# Nanobody replacements at the surface of CusF

The target was CusF, a cation efflux system protein from Enterobacterales: MKKALQVAMFSLFTVIGFNAQANEHHHETMSEAQPQVISATGVVKGVDLESKKITIHHDPIAAVNWPEMTMRFTITPQTKMSEIKTGDKVAFNFVQQGNLSLLQDIKVSQ

The starting binder was a nanobody of 114 residues: QVQLVESGGGLVQAGGSLRLSCAASGSIAGAPMLGWYRQAPGKQRELVAAIFGDDPPNYADSVKGRFTLSRDNAKNTVYLQMNSLKPEDTAVYYCNVSFSRSYWGQGTQVTVSS

This is the structural model for those sequences.
């Protein structure tokens, strides 16, 4: 029987994140420590799979105050990507890590 | 902690040139990112030019071919050579150097009269 079950569940270990039995609102916990994922759009100007770079002429990116410009973005083993070629209009997400803009995903858009 | 001091701004006629300097209080060698942002009246601050690691400098479309970003690691200084200035280049220019956190200068005013 489901009881009351989950009654007991949080009276104890709701210490910091347990207390509210959902005292957890994800707004307070770790959001500041997470890498910022940045969304953008643009046109592919080049693909260099040997050096793991895609050159994109991107539209303005407000989250980082970047106007239209052409930049190199880095492909990683975790990057989710469709087949991309020069001239494609793309939507993509990246994170900044050190000196690199690491692609999380990139796909052809309309 | 790194302090940045910009200089070289001023009033110039359209078509003129200015060279901005950003002196850092510590080493900028190895900075993952360094460059310049600008903020014109009534607009958001926007990137003008930046070097990410060992990549060639990147430029906003609006300044490409007219501005040149360079660095002198021995002097811990970042430069922005601005040629063929236009009234729309009028803004406060901010030096930015990023390591684990971003450091900003106080800004230097550039005013281009028509």
């Amino acid at each position: 029987m489901k009881k009351a079950l989950q009654v007991a569940m949080f009276s104890l270990f709701t210490v910091i994140g347990f207390n509210a039995q959902a005292n957890e609102h994800h707004h307070e916990t770790m959001s500041e420590a997470q890498p910022q994922v940045i969304s953008a759009t643009g046109v592919v100007k080049g693909v260099d799979l040997e050096s793991k770079k895609i050159t994109i002429h991107h539209d303005p990116i407000a989250a980082v105050n970047w106007p239209e410009m052409t930049m190199r973005f880095t492909i990683t083993p975790q990057t989710k990507m469709s087949e991309i070629k020069t001239g494609d209009k793309v939507a993509f997400n990246f994170v900044q890590q050190g000196n690199l803009s690491l692609l999380q995903d990139i796909k052809v858009s309309q | 902690q790194v302090q940045l001091v910009e200089s070289g701004g001023g009033l110039v006629q359209a078509g003129g040139s200015l060279r901005l300097s950003c002196a850092a209080s510590g080493s900028i060698a190895g900075a993952p990112m360094l460059g310049w942002y600008r903020q014109a009246p009534g607009k958001q601050r926007e990137l003008v030019a930046a070097i990410f690691g060992d990549d060639p400098p990147n430029y906003a479309d609006s300044v490409k071919g007219r501005f040149t970003l360079s660095r002198d690691n021995a002097k811990n200084t970042v430069y922005l050579q601005m040629n063929s200035l236009k009234p729309e280049d009028t803004a406060v220019y901010y030096c930015n150097v990023s390591f684990s956190r971003s450091y900003w200068g106080q800004g230097t005013q550039v005013t281009v009269s028509s």

Numbering runs sequentially along each chain and follows no antibody scheme. The site on CusF comprised strand residues His57 and Met69 to Arg72, with loop residues Val64 to Glu68, Gly98 and Asn99. All structures and changes in binding described here were predicted, and none was measured.

The nanobody's framework held one side of the site. Leu47 lay against the target's Trp66 and Met69 and made a backbone hydrogen bond with Asn65, while Ala60 rested on the target's Pro67. Binder Asp61 hydrogen-bonded to the target's His57 and, backbone to backbone, to Glu68, despite their like charges. The binder's CDR1 and CDR2 loops supplied the other contacts.

Each mutant carried replacements in the nanobody and was compared with the incumbent, the best design up to that point.

## Phe52 to Leu and Gly53 to Leu

In CDR2, Phe52 lay against the target's Trp66 and Met71, and Gly53 grazed its Asn99. Changing both to Leu was expected to hurt greatly. No reliable pose emerged, and the lost ring, the added bulk or both could have been responsible.

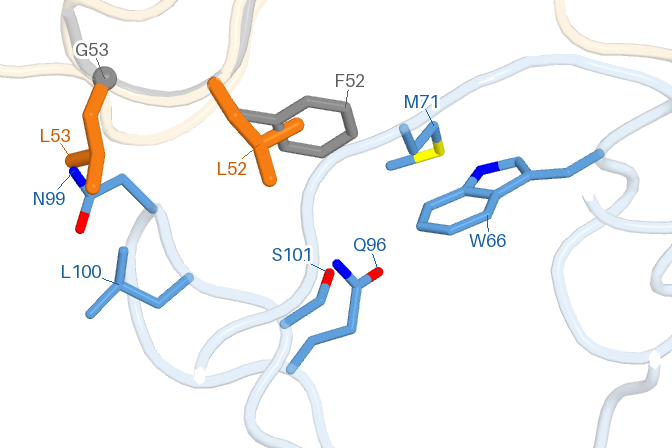
Phe52 to Leu and Gly53 to Leu near Trp66, Met71 and Asn99, with old side chains gray, new ones orange and target residues blue. The close-ups each come from a single predicted structure, whose polar contacts are dashed; a bond that most other predictions lack is treated as absent in the text.

## Leu34 to Val and Asp55 to Gln

Leu34 in CDR1 had no stable contact with CusF, whereas Asp55 in CDR2 formed a salt bridge with the target's Arg72. The mutant with Val34 and Gln55 was superior by the score and became the incumbent.

The pose shifted. Val34 also lacked steady contact, and Gln55 only brushed the target's Lys53, Arg72, Asn99 and Leu100. These contacts did not explain the gain, and neither replacement could be credited alone.

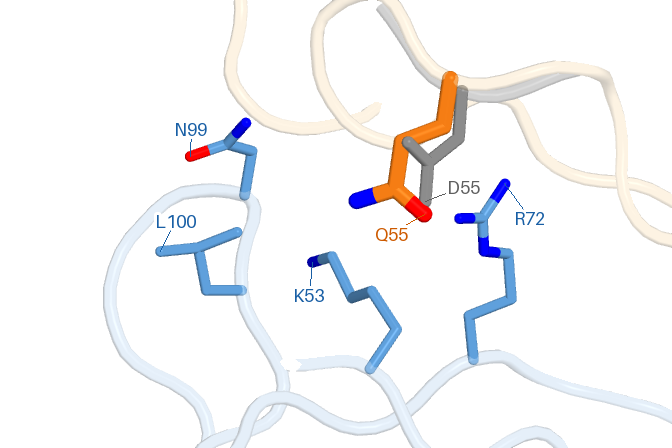
Asp55 to Gln with target Lys53, Arg72, Asn99 and Leu100.

## Phe52 to Leu

In the new incumbent, Phe52 touched the target's Asn99 as well as Trp66 and Met71. With Leu here as its only change, the mutant was far inferior by the score and could not be placed with confidence. Leucine is hydrophobic but lacks a flat aromatic face, which probably suited the tryptophan ring and methionine sulfur opposite.

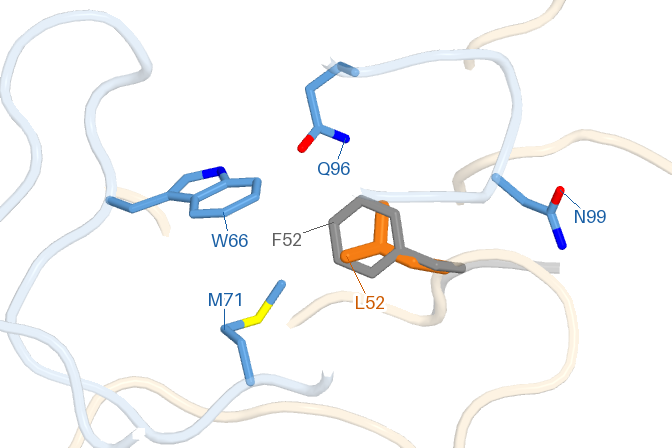
Phe52 to Leu with target Trp66, Met71, Gln96 and Asn99.

## Pro32 to Gln and Phe52 to Ser

Gln replaced Pro32, which sat in CDR1 against the target's Gly98 and Asn99, and Ser replaced the ring beside the target's Trp66 and Met71. The pair was expected to hurt badly, and the pose was uncertain. Small, polar serine probably left that hydrophobic patch uncovered, although Gln32 may have contributed.

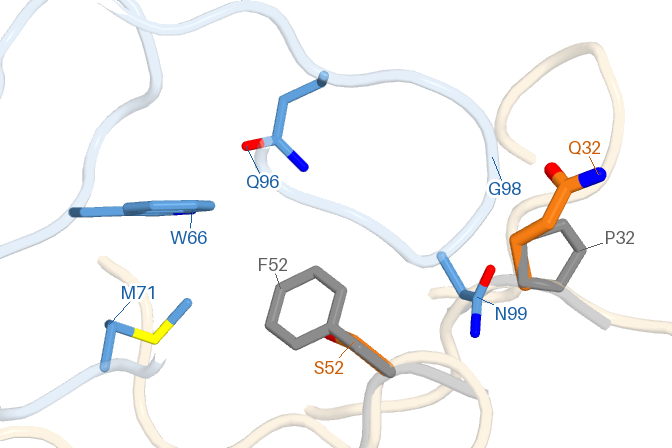
Pro32 to Gln and Phe52 to Ser with target Trp66, Met71, Gly98 and Asn99.

## Pro32 to Arg and Tyr59 to Ser

This mutant put Arg in place of Pro32, beside the target's Gly98 and Asn99, and Ser in place of Tyr59, which lightly touched the target's Met69 and Thr70. It was inferior by the score.

In a shifted pose, Arg32 rested on Gly98 but no longer on Asn99, and Ser59 grazed only Met69. Thinner contact at either position might have accounted for the loss.

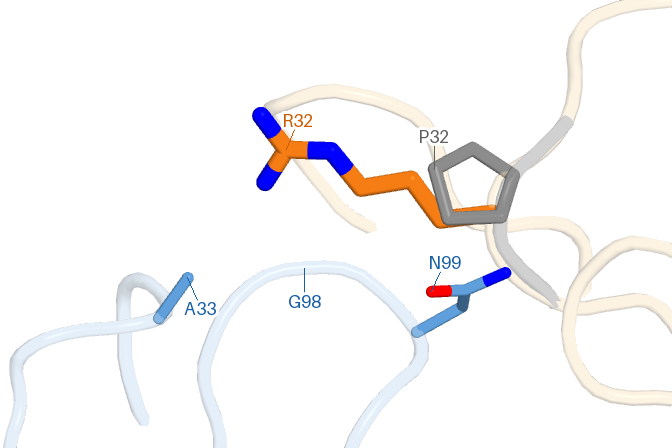
Pro32 to Arg with target Ala33, Gly98 and Asn99.

## Phe52 to Met and Tyr59 to Trp

Met took over from Phe52 against the target's Trp66, Met71 and Asn99, while Tyr59, at the margin of its Met69 and Thr70, grew to Trp. Together they were expected to hurt severely. No dependable pose was found. A flexible methionine may have been a poor substitute for a rigid ring, though its effect could not be separated from that of Trp59.

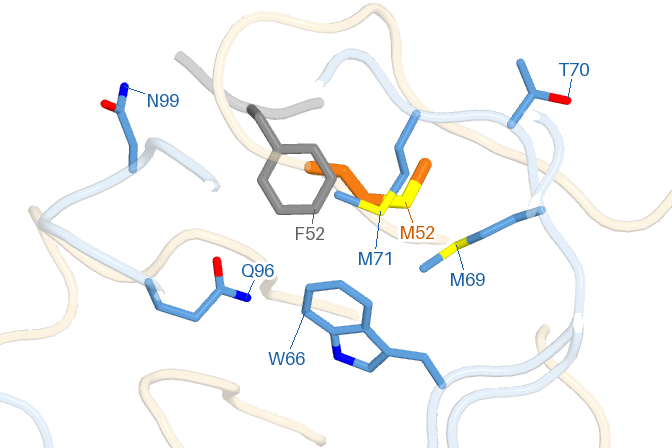
Phe52 to Met with target Trp66, Met69, Met71 and Asn99.

## Met33 to Pro and Ser98 to Pro

Neither Met33 in CDR1 nor Ser98 in CDR3 touched the target consistently. Proline at both positions made the mutant far inferior by the score, with no trustworthy pose. Proline restricts the backbone and removes an amide hydrogen, so the replacements may have distorted the nanobody's own structure.

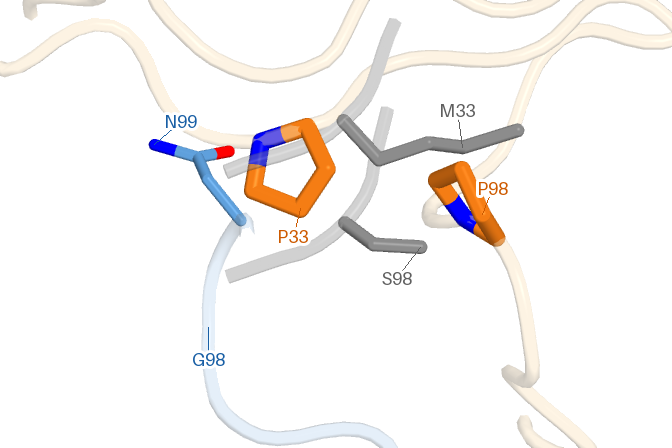
Met33 to Pro and Ser98 to Pro with target Gly98 and Asn99.

## Phe52 to Val

Valine alone replaced the ring that met the target's Trp66, Met71 and Asn99. This was expected to hurt a great deal. The nanobody adopted a different pose, with Val52 against the target's Trp66, Met69 and Met71. Reaching the same hydrophobic patch was apparently not enough without the breadth of phenylalanine.

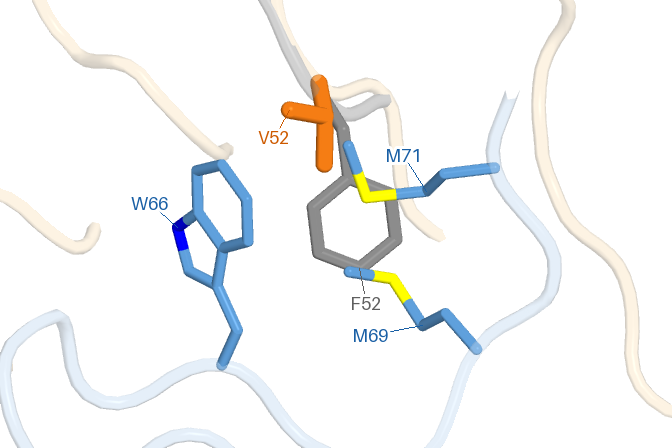
Phe52 to Val with target Trp66, Met69 and Met71.

## Asn58 to Tyr

Asn58 in CDR2 rested on the target's Met71. By the score, the Tyr mutant was much inferior. It docked differently, with Tyr58 on the target's Pro67 and Met69, which suggested that the original arrangement had too little room for a large ring here.

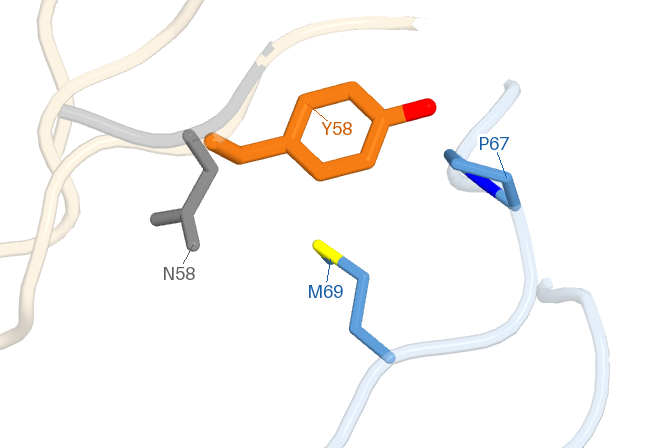
Asn58 to Tyr with target Pro67 and Met69.

## Gly53 to Val and Tyr59 to Thr

Both old residues were peripheral, Gly53 skimming the target's Asn99 and Tyr59 its Met69 and Thr70. Replacing them with Val and Thr was expected to hurt greatly and left the pose unresolved. Glycine permits backbone angles that branched valine resists, so CDR2 may have been strained, but Thr59 could also have mattered.

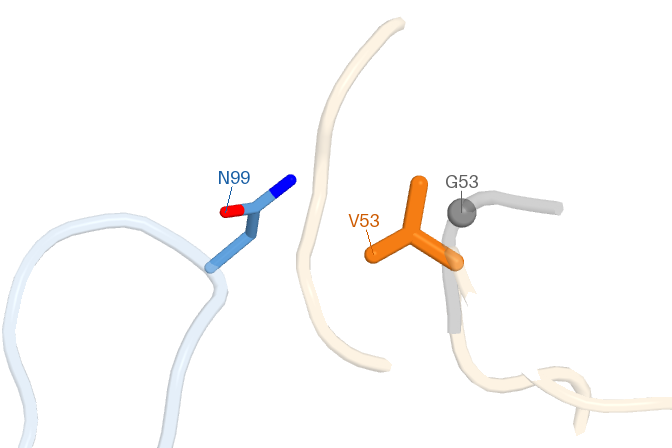
Gly53 to Val with target Asn99.

## Pro32 to Tyr and Phe52 to Ile

Pro32, against the target's Gly98 and Asn99, became Tyr, and Phe52, against its Trp66, Met71 and Asn99, became Ile. The result was far inferior by the score and had no convincing pose. Losing the ring at 52 was a plausible cause, so little could be concluded about Tyr32.

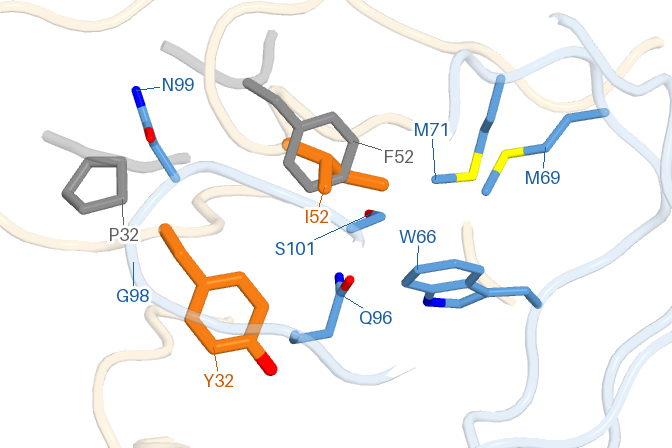
Pro32 to Tyr and Phe52 to Ile with target Trp66, Met71, Gly98 and Asn99.

## Gly53 to Ser

Gly53 made only glancing contact with the target's Asn99. Serine in its place was expected to hurt.

Yet in the shifted pose, Ser53 hydrogen-bonded to Asn99. Binder Asp54 gained a salt bridge with the target's Lys53 and contact with Leu100, and binder Gln55 hydrogen-bonded to the backbone of target Arg72. These additions did not explain the loss. As with Leu and Val here, giving up glycine's backbone freedom may have carried a cost.

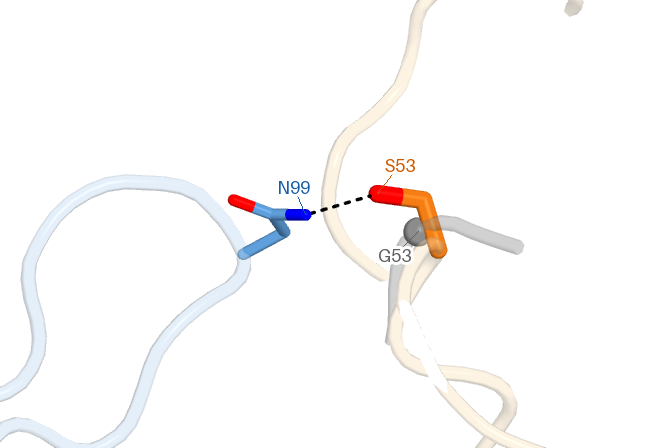
Gly53 to Ser with target Asn99.

## Phe52 to Leu and Tyr59 to Ala

Here Leu replaced the ring on the target's Trp66, Met71 and Asn99, and Ala replaced the tyrosine that brushed its Met69 and Thr70. A large drop by the score marked this mutant as inferior. Its pose was unreliable, as with Leu52 alone, so trimming position 59 appeared to offer no rescue.

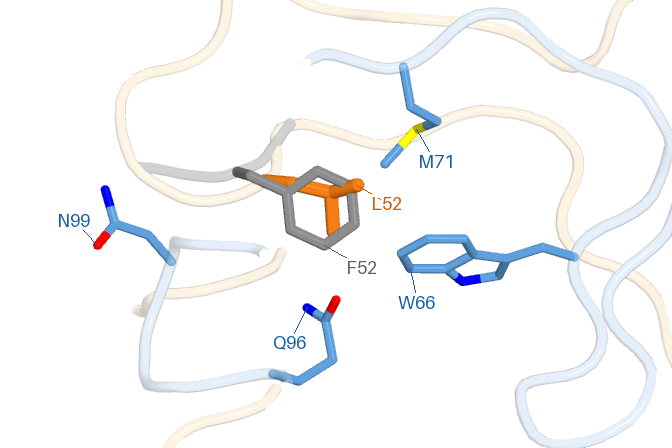
Phe52 to Leu with target Trp66, Met71, Gln96 and Asn99.

## Phe52 to Val and Tyr59 to Arg

Val at 52, where Phe met the target's Trp66, Met71 and Asn99, was paired with Arg at 59, where Tyr skirted its Met69 and Thr70. The combination was expected to hurt heavily. In a different pose, Val52 lay on the target's Trp66, Met69 and Met71, and Arg59 found no steady partner. The resemblance to Val52 alone pointed to the missing ring.

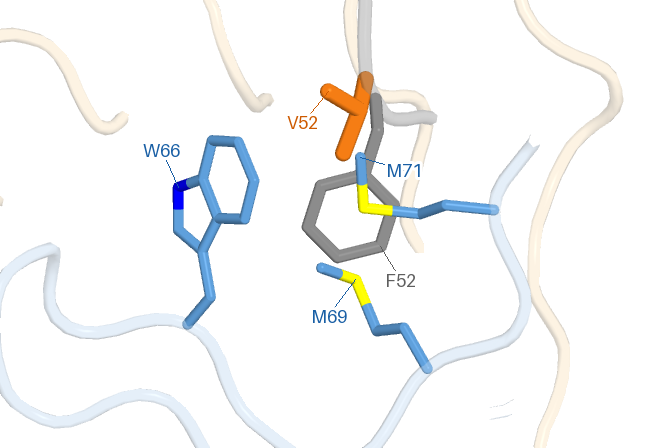
Phe52 to Val with target Trp66, Met69 and Met71.

## Pro32 to Asn

Pro32, resting on the target's Gly98 and Asn99, was changed to Asn with no other replacement. This mutant was far superior by the score and became the incumbent.

The pose shifted, but Asn32 kept the same partners, so the contacts alone did not account for the gain. A compact polar side chain, or a backbone freed from proline's ring, may have fitted this target loop more comfortably.

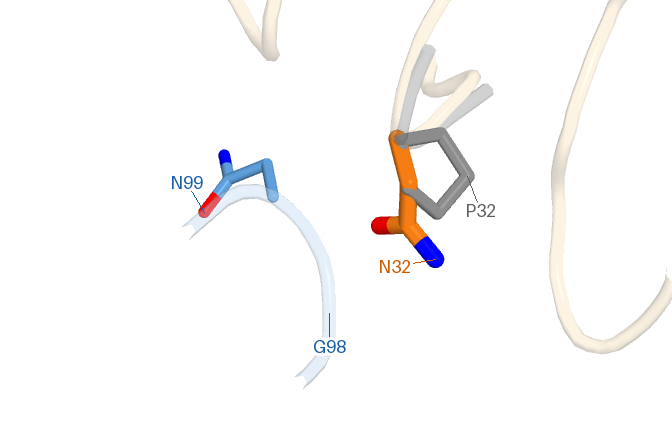
Pro32 to Asn with target Gly98 and Asn99.

## Gln55 to Asp and Ser98 to Ile

Gln55, loosely touching the target's Lys53, Arg72, Asn99 and Leu100, returned to Asp. Binder Ser98, which had no steady contact, became Ile. The pair was expected to help, and both were carried forward.

With another shift in pose, Asp55 restored the salt bridge to target Arg72, and binder Asn32 gained a hydrogen bond to the backbone of target Asn99. Ile98 made no lasting contact. The bridge may have contributed, but it was never tested alone, and an earlier mutant had improved while losing it.

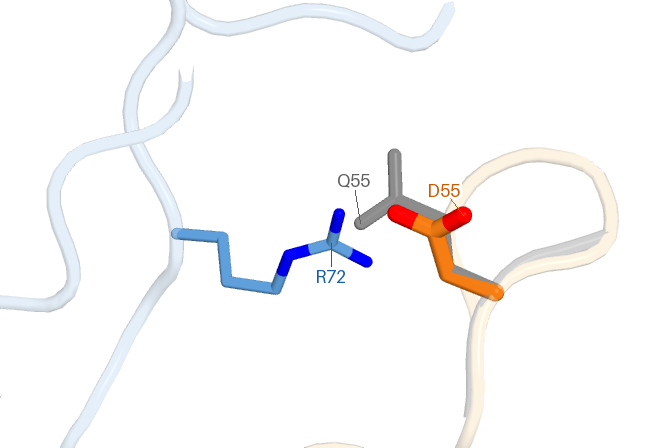
Gln55 to Asp with target Arg72.

## The resulting design

The best design overall carried Pro32 to Asn, Leu34 to Val and Ser98 to Ile. It was far superior to the start by the score, and its interface was predicted with confidence.

Its sequence was: QVQLVESGGGLVQAGGSLRLSCAASGSIAGANMVGWYRQAPGKQRELVAAIFGDDPPNYADSVKGRFTLSRDNAKNTVYLQMNSLKPEDTAVYYCNVIFSRSYWGQGTQVTVSS

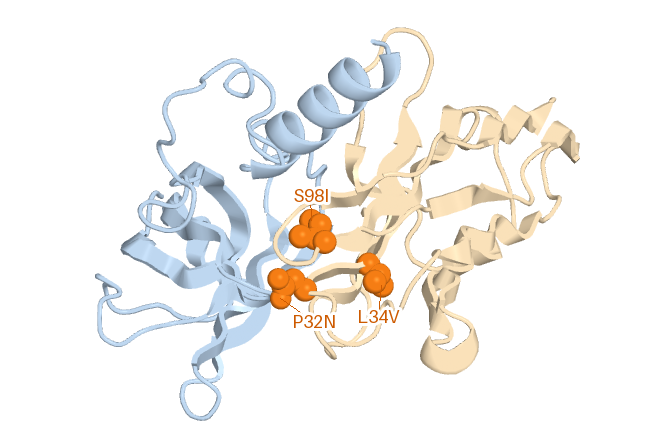
The final complex, with CusF pale blue, the nanobody pale orange and side chains that differ from the start as orange spheres.

## What CusF asked of a binder

The predictions favored Phe at binder position 52, against the target's Trp66 and Met71, and a compact Asn at 32, against its Gly98 and Asn99. They also favored keeping Gly53 and a small residue at 58, where Asn met the target's Met71. Asp55 complemented the target's Arg72, though the evidence for needing that charge was mixed. Framework Leu47 and Asp61 held the target's Asn65 to Met69 stretch through packing and backbone hydrogen bonds, but were never varied. Val34 and Ile98 had no steady contacts, and their individual value remained unknown.

The predictions argued against nonaromatic residues at 52, a bulky ring at 58, added side chains at 53 and paired prolines at 33 and 98. Other aromatics at 52 went untested, and Tyr59 was changed only alongside other residues. Overall, the modelling favored preserving the CDR2 fit over the target's tryptophan and methionines while refining the CDR1 contact beside it.